The target is a DUF5641 domain-containing protein from the gambiae species complex, possibly a single domain of it: MEVQYHRVENVKNSSMAVSNIRVAKINRNQHGLRGNLTFLKDIGNNYLLFTEIYHSSLGNNQFTRTPYKLPILGICDFNSYMLNEYRDYLEDVIENLPLDNECPIGARVLVVKDVIFDSNAWPQQGRPGLWKVEMKIVEALTSTNILELHFYINVYDY

The starting design is an 86-residue minibinder: MELSKEGKIAYVAQALYAARKAASEGLLDPENFSDEEFYKAVRKFFSAVGDPDVADLTPEEFDEIYKEAKKLVDKEDYKFLIKFIQ

Modelled complex:
Amino acid sequence: MEVQYHRVENVKNSSMAVSNIRVAKINRNQHGLRGNLTFLKDIGNNYLLFTEIYHSSLGNNQFTRTPYKLPILGICDFNSYMLNEYRDYLEDVIENLPLDNECPIGARVLVVKDVIFDSNAWPQQGRPGLWKVEMKIVEALTSTNILELHFYINVYDY
Amino acid sequence: MELSKEGKIAYVAQALYAARKAASEGLLDPENFSDEEFYKAVRKFFSAVGDPDVADLTPEEFDEIYKEAKKLVDKEDYKFLIKFIQ
Repeated sequence: MEVQYHRVENVKNSSMAVSNIRVAKINRNQHGLRGNLTFLKDIGNNYLLFTEIYHSSLGNNQFTRTPYKLPILGICDFNSYMLNEYRDYLEDVIENLPLDNECPIGARVLVVKDVIFDSNAWPQQGRPGLWKVEMKIVEALTSTNILELHFYINVYDY
Repeated sequence: MELSKEGKIAYVAQALYAARKAASEGLLDPENFSDEEFYKAVRKFFSAVGDPDVADLTPEEFDEIYKEAKKLVDKEDYKFLIKFIQ
């Protein structure tokens, strides 16, 4: 099973965070993420990462919400627990990646240089088609959405 | 597609844990959150993000789920959170 980034929608930016991440063709066979994710202020665990995962079996805009859930995590905890497995790779392709235990994460520009989806990270039970991962960063106290990206991922069954 | 009752309990526990951790790190204002203020914050969070598994619960259903979620967080047994973070 082959998994590749299809596109990214930068749905919401704010005075706290700005994204211009997009999908680019890296070579004949691979697509990757490129662009900047900018934190304009220090970001701590008072900002939560929230995701929702959708699937389109037809590969079109007719999405069905799936029961698949990523954990709700504060941003520092996401950096420490979720990114840690991939940190060696991500340090090579993201400039200014936060340190393992950095909290709060200081204001910076994360420069994303050709992040490729690891097809081995996709579950074997994952159905072919178009997948959408809606990602939000939400302030815990106010529930204010400060950044929203939609990642579209193609899954091919060869 | 619907989470089980146990899945909803875990999901609400994750949100409560995250809110309590932010408070314990001095990142929320006011810093003196009561148990009732955490309840209100967690309820508001799920309403705002609009996740049907929790946002569509009746008040009575949410209160039942929250009570069980709070027990998990109060016990400081975070193995379900670790299981997702690993």

The site is a stretch of target strands and loops with a nonpolar patch formed by Leu48, Phe50, Ile72 and Val138. Near it lie the target's positively charged Arg65 and Lys69, a polar loop from Gly44 to Asn46, and the helical Asp77. The binder meets this surface with two helices and several loops. All structures here are computed, and so is every verdict on whether binding rises, falls or holds. Each design is compared with the baseline, the best sequence so far.

The first design makes the replacement p.Tyr11Asp in the binder's first helix, where the tyrosine rests against target Phe50, Lys69 and Ile72. Predicted binding is reduced. The aspartate forms a salt bridge with Lys69 but loses Phe50, while binder Asp51 and Asp53 lose their bridges to target Arg65 and Lys69, respectively. The new charge pair probably cannot repay the loss of both the ring and existing pairs.

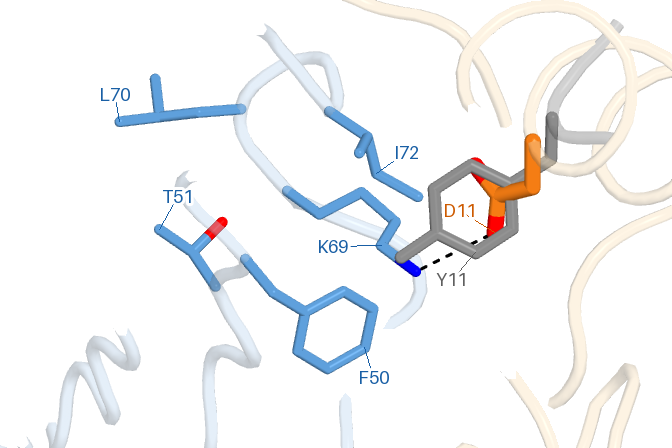
The p.Tyr11Asp replacement near target Phe50, Lys69 and Ile72, with the old side chain gray, the new one orange and target residues blue. These views use one predicted model apiece and draw its polar contacts as dashes; the text goes by what most predictions agree on, which may be fewer bonds.

The next design combines p.Gln14Phe, p.Lys21Tyr and p.Asp51Trp. Binder Gln14 touches target Pro71 and hydrogen-bonds to the Ile72 backbone, Lys21 pairs with target Asp77, and Asp51 lies against target Phe50 while bridging to Arg65 and Lys69. The design ranks far lower, and the binder cannot be placed reliably. Trading these polar interactions for bulky rings may be too disruptive, though no single replacement can be blamed.

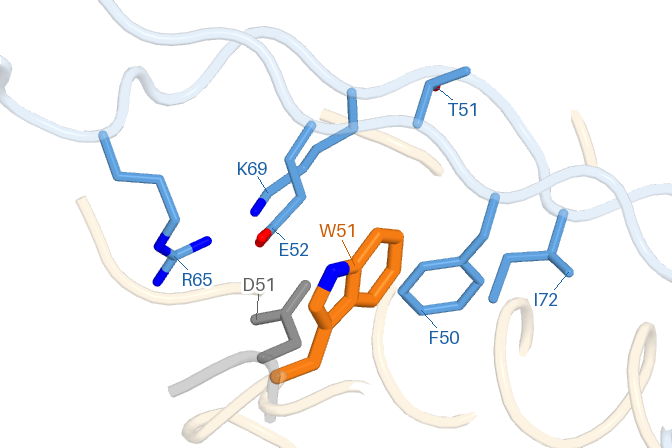
The p.Asp51Trp replacement near target Phe50, Glu52, Arg65 and Lys69.

With p.Lys21Met, the only change is to the first-helix lysine that pairs with target Asp77. Predicted binding is essentially unchanged. Methionine makes no lasting contact with the target, so the salt bridge appears to add little, as is common when water competes for both charges.

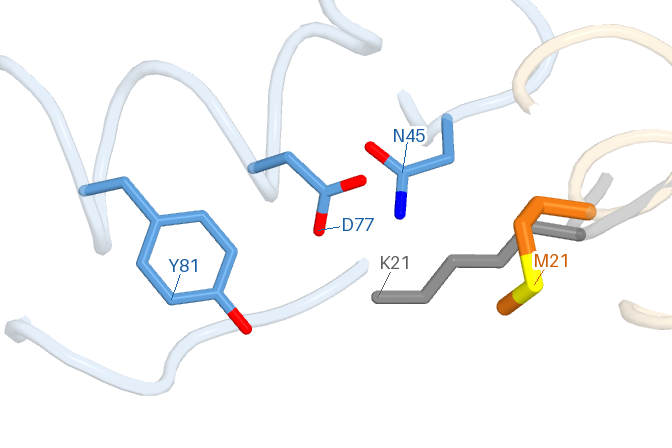
The p.Lys21Met replacement near target Asn45, Asp77 and Tyr81.

Binder Ala18, also in the first helix, sits against target Leu48 and is changed by p.Ala18Asp. Predicted affinity decreases sharply, and no dependable arrangement of the complex emerges. A likely explanation is that a carboxylate pressed against leucine must shed water without gaining a polar partner.

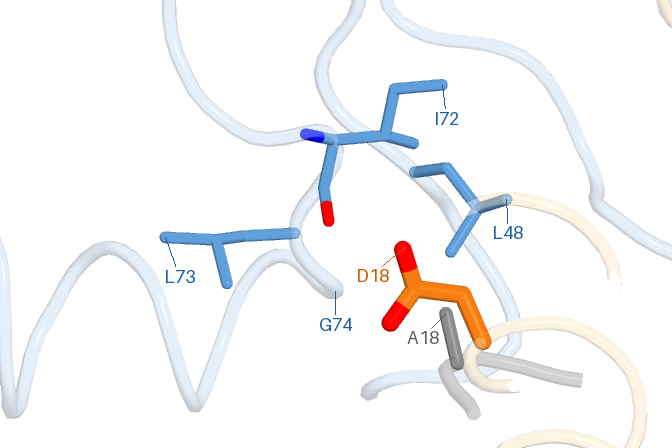
The p.Ala18Asp replacement near target Leu48, Ile72 and Gly74.

The replacement p.Tyr17His alters the neighboring binder residue, which only grazes target Asp77. This design ranks about level with the baseline. Histidine has no persistent target contact, suggesting that the tyrosine's light touch matters little.

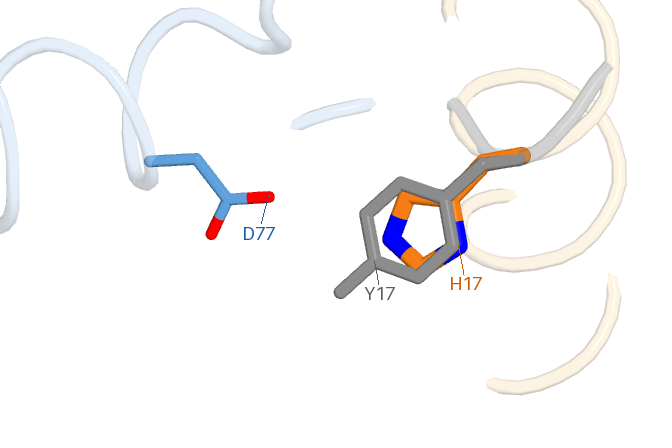
The p.Tyr17His replacement beside target Asp77.

At the same position, p.Tyr17Val exchanges the ring skimming target Asp77 for a short, branched side chain. Predicted binding holds steady. Valine makes no stable contact either, and the two results together suggest a tolerant position at the rim of the interface.

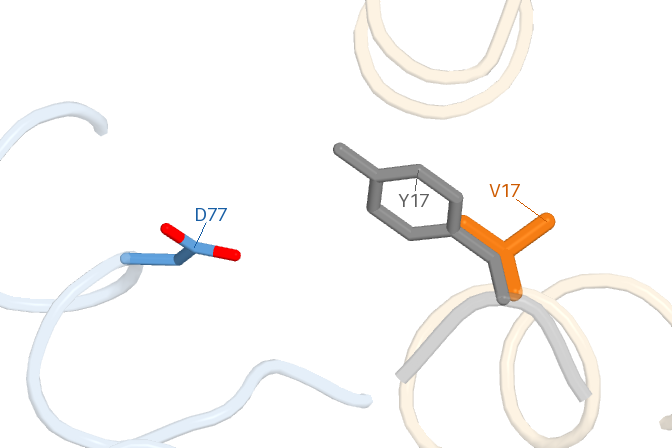
The p.Tyr17Val replacement beside target Asp77.

Near the binder's C-terminus, p.Ile85Val shortens a loop residue that has no consistent contact with the target. Predicted binding is improved, and this design becomes the baseline. The backbone of Val85 now hydrogen-bonds to that of target Lys69. Because the bond involves no side-chain atoms, the smaller residue probably helps indirectly, by letting the tail settle against the target.

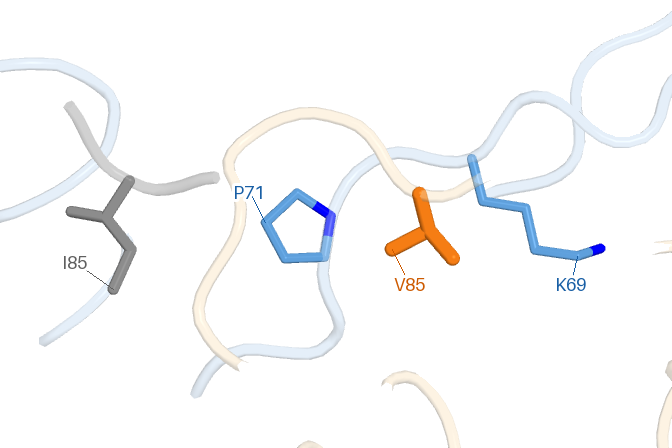
The p.Ile85Val replacement near target Lys69 and Pro71, with the old binder laid onto the new pose.

The design with p.Tyr11Ser returns to the binder ring that covers target Phe50, Lys69 and Ile72. It is predicted to impair binding. Serine only brushes Lys69 and Ile72, and new contacts from binder Gln14 to target Ile72 and binder Val49 to target Val138 do not make up the difference. Since both serine and aspartate fall short, the tyrosine's broad surface is probably what counts.

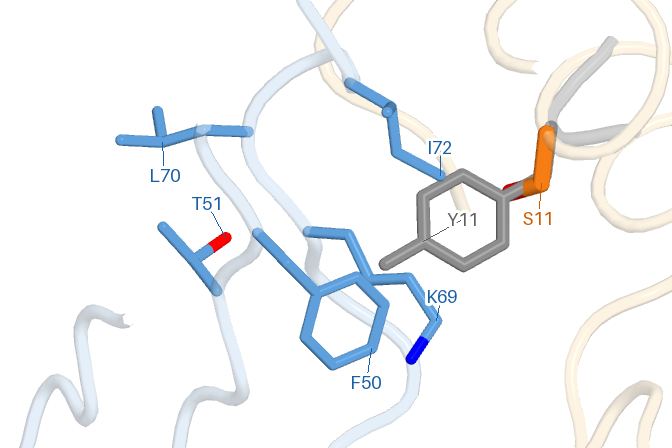
The p.Tyr11Ser replacement near target Phe50, Lys69 and Ile72.

At the binder's N-terminus, p.Met1Asp changes a residue that touches target Pro67 and shares a backbone hydrogen bond with target Arg65. Predicted affinity stays about the same. Aspartate keeps the Pro67 contact without the hydrogen bond, which suggests that this end is not a major anchor.

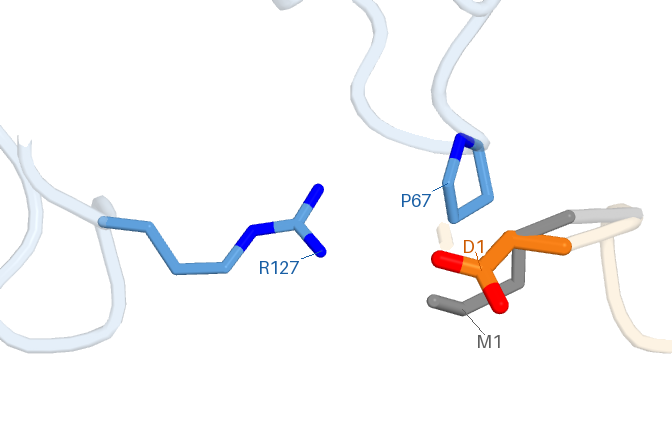
The p.Met1Asp replacement near target Pro67 and Arg127.

In the binder's second helix, p.Phe45Leu replaces a ring that lies against target Leu48, Phe50, Ile72 and Val138. Predicted affinity increases, and the replacement joins Val85 in the baseline. Leucine keeps Phe50 and Val138, gives up Leu48 and Ile72, and reaches target Ser143, with which it also forms a hydrogen bond involving backbone. Binder Lys44 now meets Ser143 too, and binder Phe46 moves onto target Phe50 as Tyr11 and Asp51 leave it. The smaller nonpolar side chain seems to let the helix seat differently, so fit may matter more here than size.

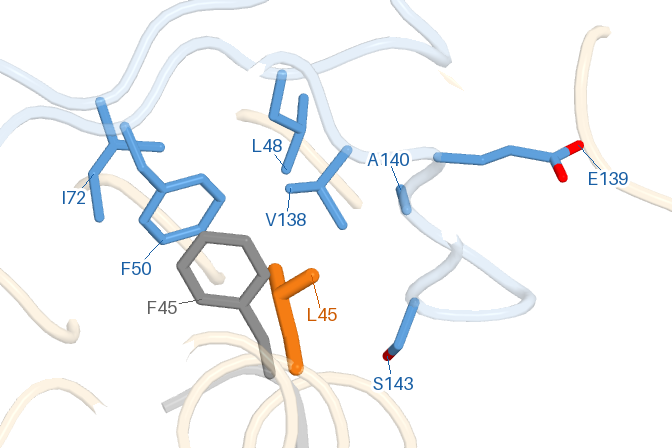
The p.Phe45Leu replacement among target Leu48, Phe50, Ile72, Val138 and Ser143.

Next come p.Lys21Val, p.Lys83Gly and p.Gln86Glu together. In the baseline, binder Lys21 and Lys83 form salt bridges with target Asp77 and Glu85, respectively, and binder Gln86 leans on target Tyr68. The combination ranks lower. Val21 touches target Asn45 instead, Gly83 only skims target Lys69 and Pro71, and Glu86 stays on Tyr68. Lost charge pairing or a more flexible tail could be responsible, but the effects cannot be separated.

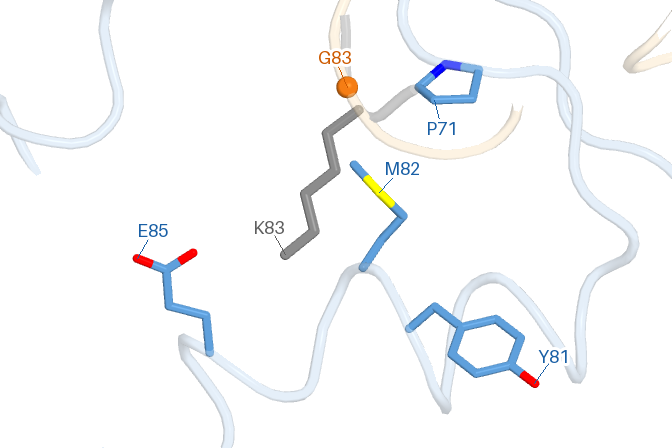
The p.Lys83Gly replacement near target Pro71, Tyr81, Met82 and Glu85.

The replacement p.Leu27Gln falls in the binder loop after the first helix, where leucine spans target Gly44, Asn45 and Asn46. Predicted binding is largely unchanged. Glutamine keeps only Asn46, so this polar edge of the site apparently tolerates a polar side chain and less coverage.

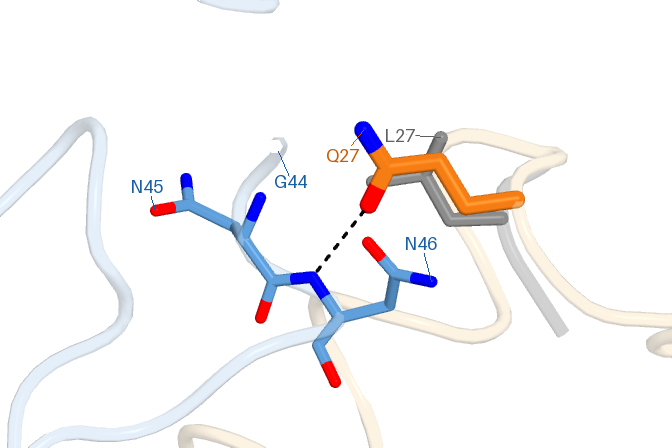
The p.Leu27Gln replacement beside target Gly44, Asn45 and Asn46.

Another design brings together p.Ala19Leu, p.Leu27Met and p.Asp29Gly. Binder Ala19 has no regular target contact, Leu27 lies along target Gly44 to Asn46, and Asp29 just reaches target Leu141. The set is predicted to improve binding, and all three enter the baseline. Leu19 reaches target Ala140, Met27 keeps Gly44 and Asn46, and Gly29 makes no lasting contact. Binder Leu28 gains target Asn46 as binder Ala22 loses it, and binder Phe46 leaves target Phe50. The added nonpolar contact at Ala140 is a plausible contributor, but the gain belongs to the set as a whole.

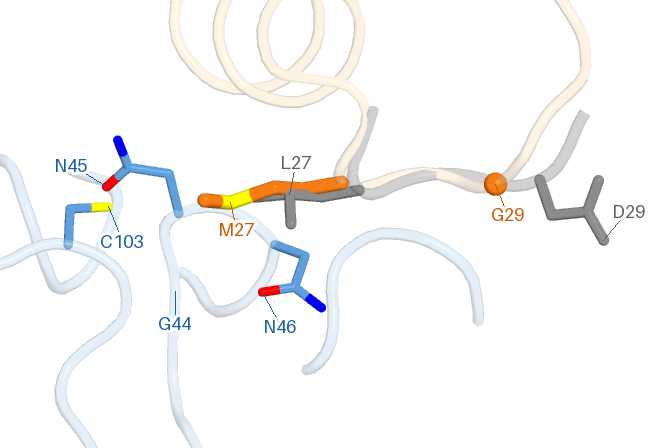
The p.Leu27Met and p.Asp29Gly replacements near target Gly44, Asn45 and Asn46.

Now p.Lys21Tyr is tried alone, again removing the binder charge that pairs with target Asp77. Predicted binding is reduced. Tyrosine still touches Asp77 but cannot form a salt bridge. Since methionine is tolerated on an earlier baseline, lost charge is unlikely to be the whole explanation, and a rigid ring may fit less well than a flexible chain.

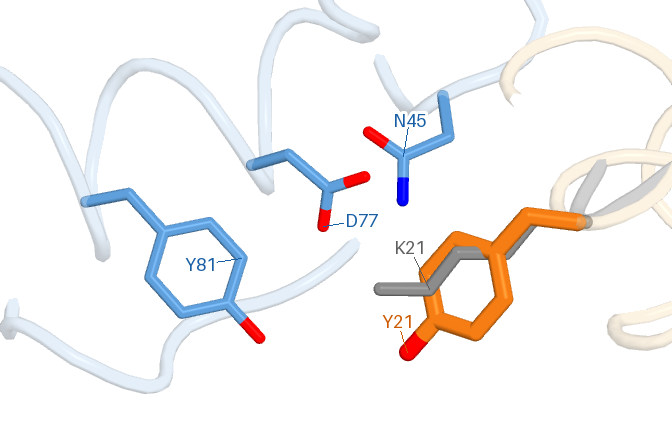
The p.Lys21Tyr replacement near target Asn45, Asp77 and Tyr81.

The replacements p.Leu3Ile, p.Ala22Met and p.Lys44Ser arrive as a group. Binder Leu3 contacts target Pro67 and Lys69, Ala22 sits by target Asn45, and Lys44 rests on target Ser143. Predicted affinity decreases. Ile3 keeps the same partners, Met22 extends to target Asn46 and Ala140, and Ser44 hardly reaches Ser143. Meanwhile binder Leu19 loses Ala140, Lys21 loosens against target Asp77, and Glu25 loses its hydrogen bond to target Asn45. Methionine may crowd its neighbors, although this design does not isolate it.

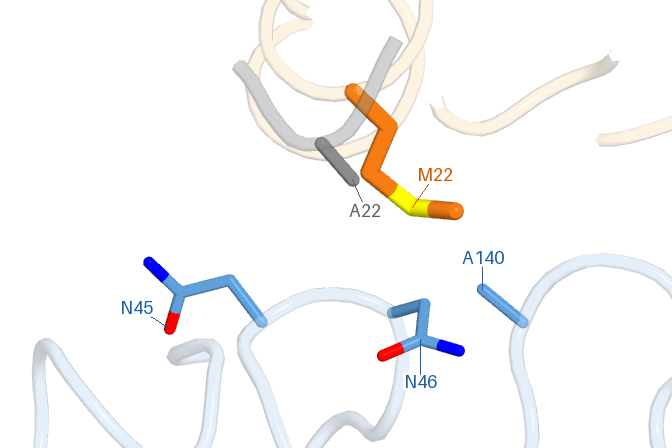
The p.Ala22Met replacement near target Asn45, Asn46 and Ala140.

With p.Leu19Lys, a charge takes the place of the binder leucine touching target Ala140. The design ranks lower. Lysine hydrogen-bonds to the Ala140 backbone, binder Leu28 shifts from target Asn46 to Ala140, and binder Lys44 loses target Ser143. Nonpolar contact seems to suit this spot better than a hydrogen bond from a charged group.

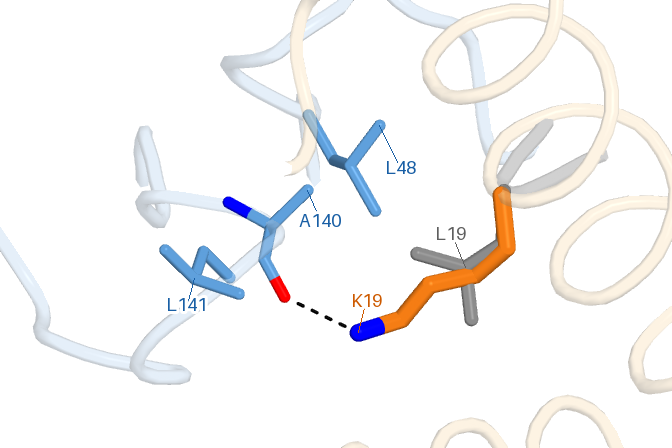
The p.Leu19Lys replacement near target Leu48, Ala140 and Leu141.

The best design overall carries p.Ala19Leu, p.Leu27Met, p.Asp29Gly, p.Phe45Leu and p.Ile85Val. It ranks far above the start, and its interface is predicted with confidence.

Its sequence is: MELSKEGKIAYVAQALYALRKAASEGMLGPENFSDEEFYKAVRKLFSAVGDPDVADLTPEEFDEIYKEAKKLVDKEDYKFLIKFVQ

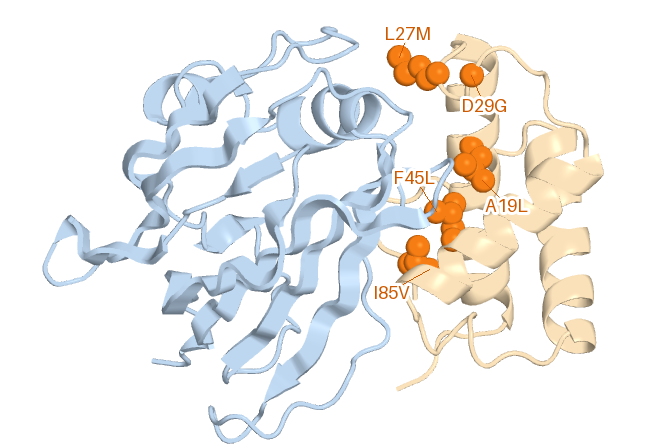
The whole final complex, with the target pale blue, the binder pale orange and side chains that differ from the start as orange spheres.

Against this target, the predictions favor a nonpolar center with well-fitted side chains. Binder position 11 does best with its large aromatic ring against target Lys69 and Ile72. Position 45 prefers leucine to phenylalanine beside target Phe50 and Ser143, with binder Phe46 and Val49 covering target Ile72 and Phe50. Position 19 favors leucine over lysine at target Ala140, and valine at 85 accompanies a backbone hydrogen bond to target Lys69.

Around that center, the best model keeps binder Gln14 bonded to the target Ile72 backbone, the acidic binder Asp51 and Asp53 at the target's basic Arg65 and Lys69 patch, and binder Glu25 at target Asn45, though none is tested alone. Binder positions 1, 17 and 27 appear tolerant, and position 21 accepts flexible lysine or methionine. The predictions argue against small polar residues at binder position 11, aspartate in place of Ala18, lysine at 19 and tyrosine at 21, and against trading several polar contacts for bulky rings at once.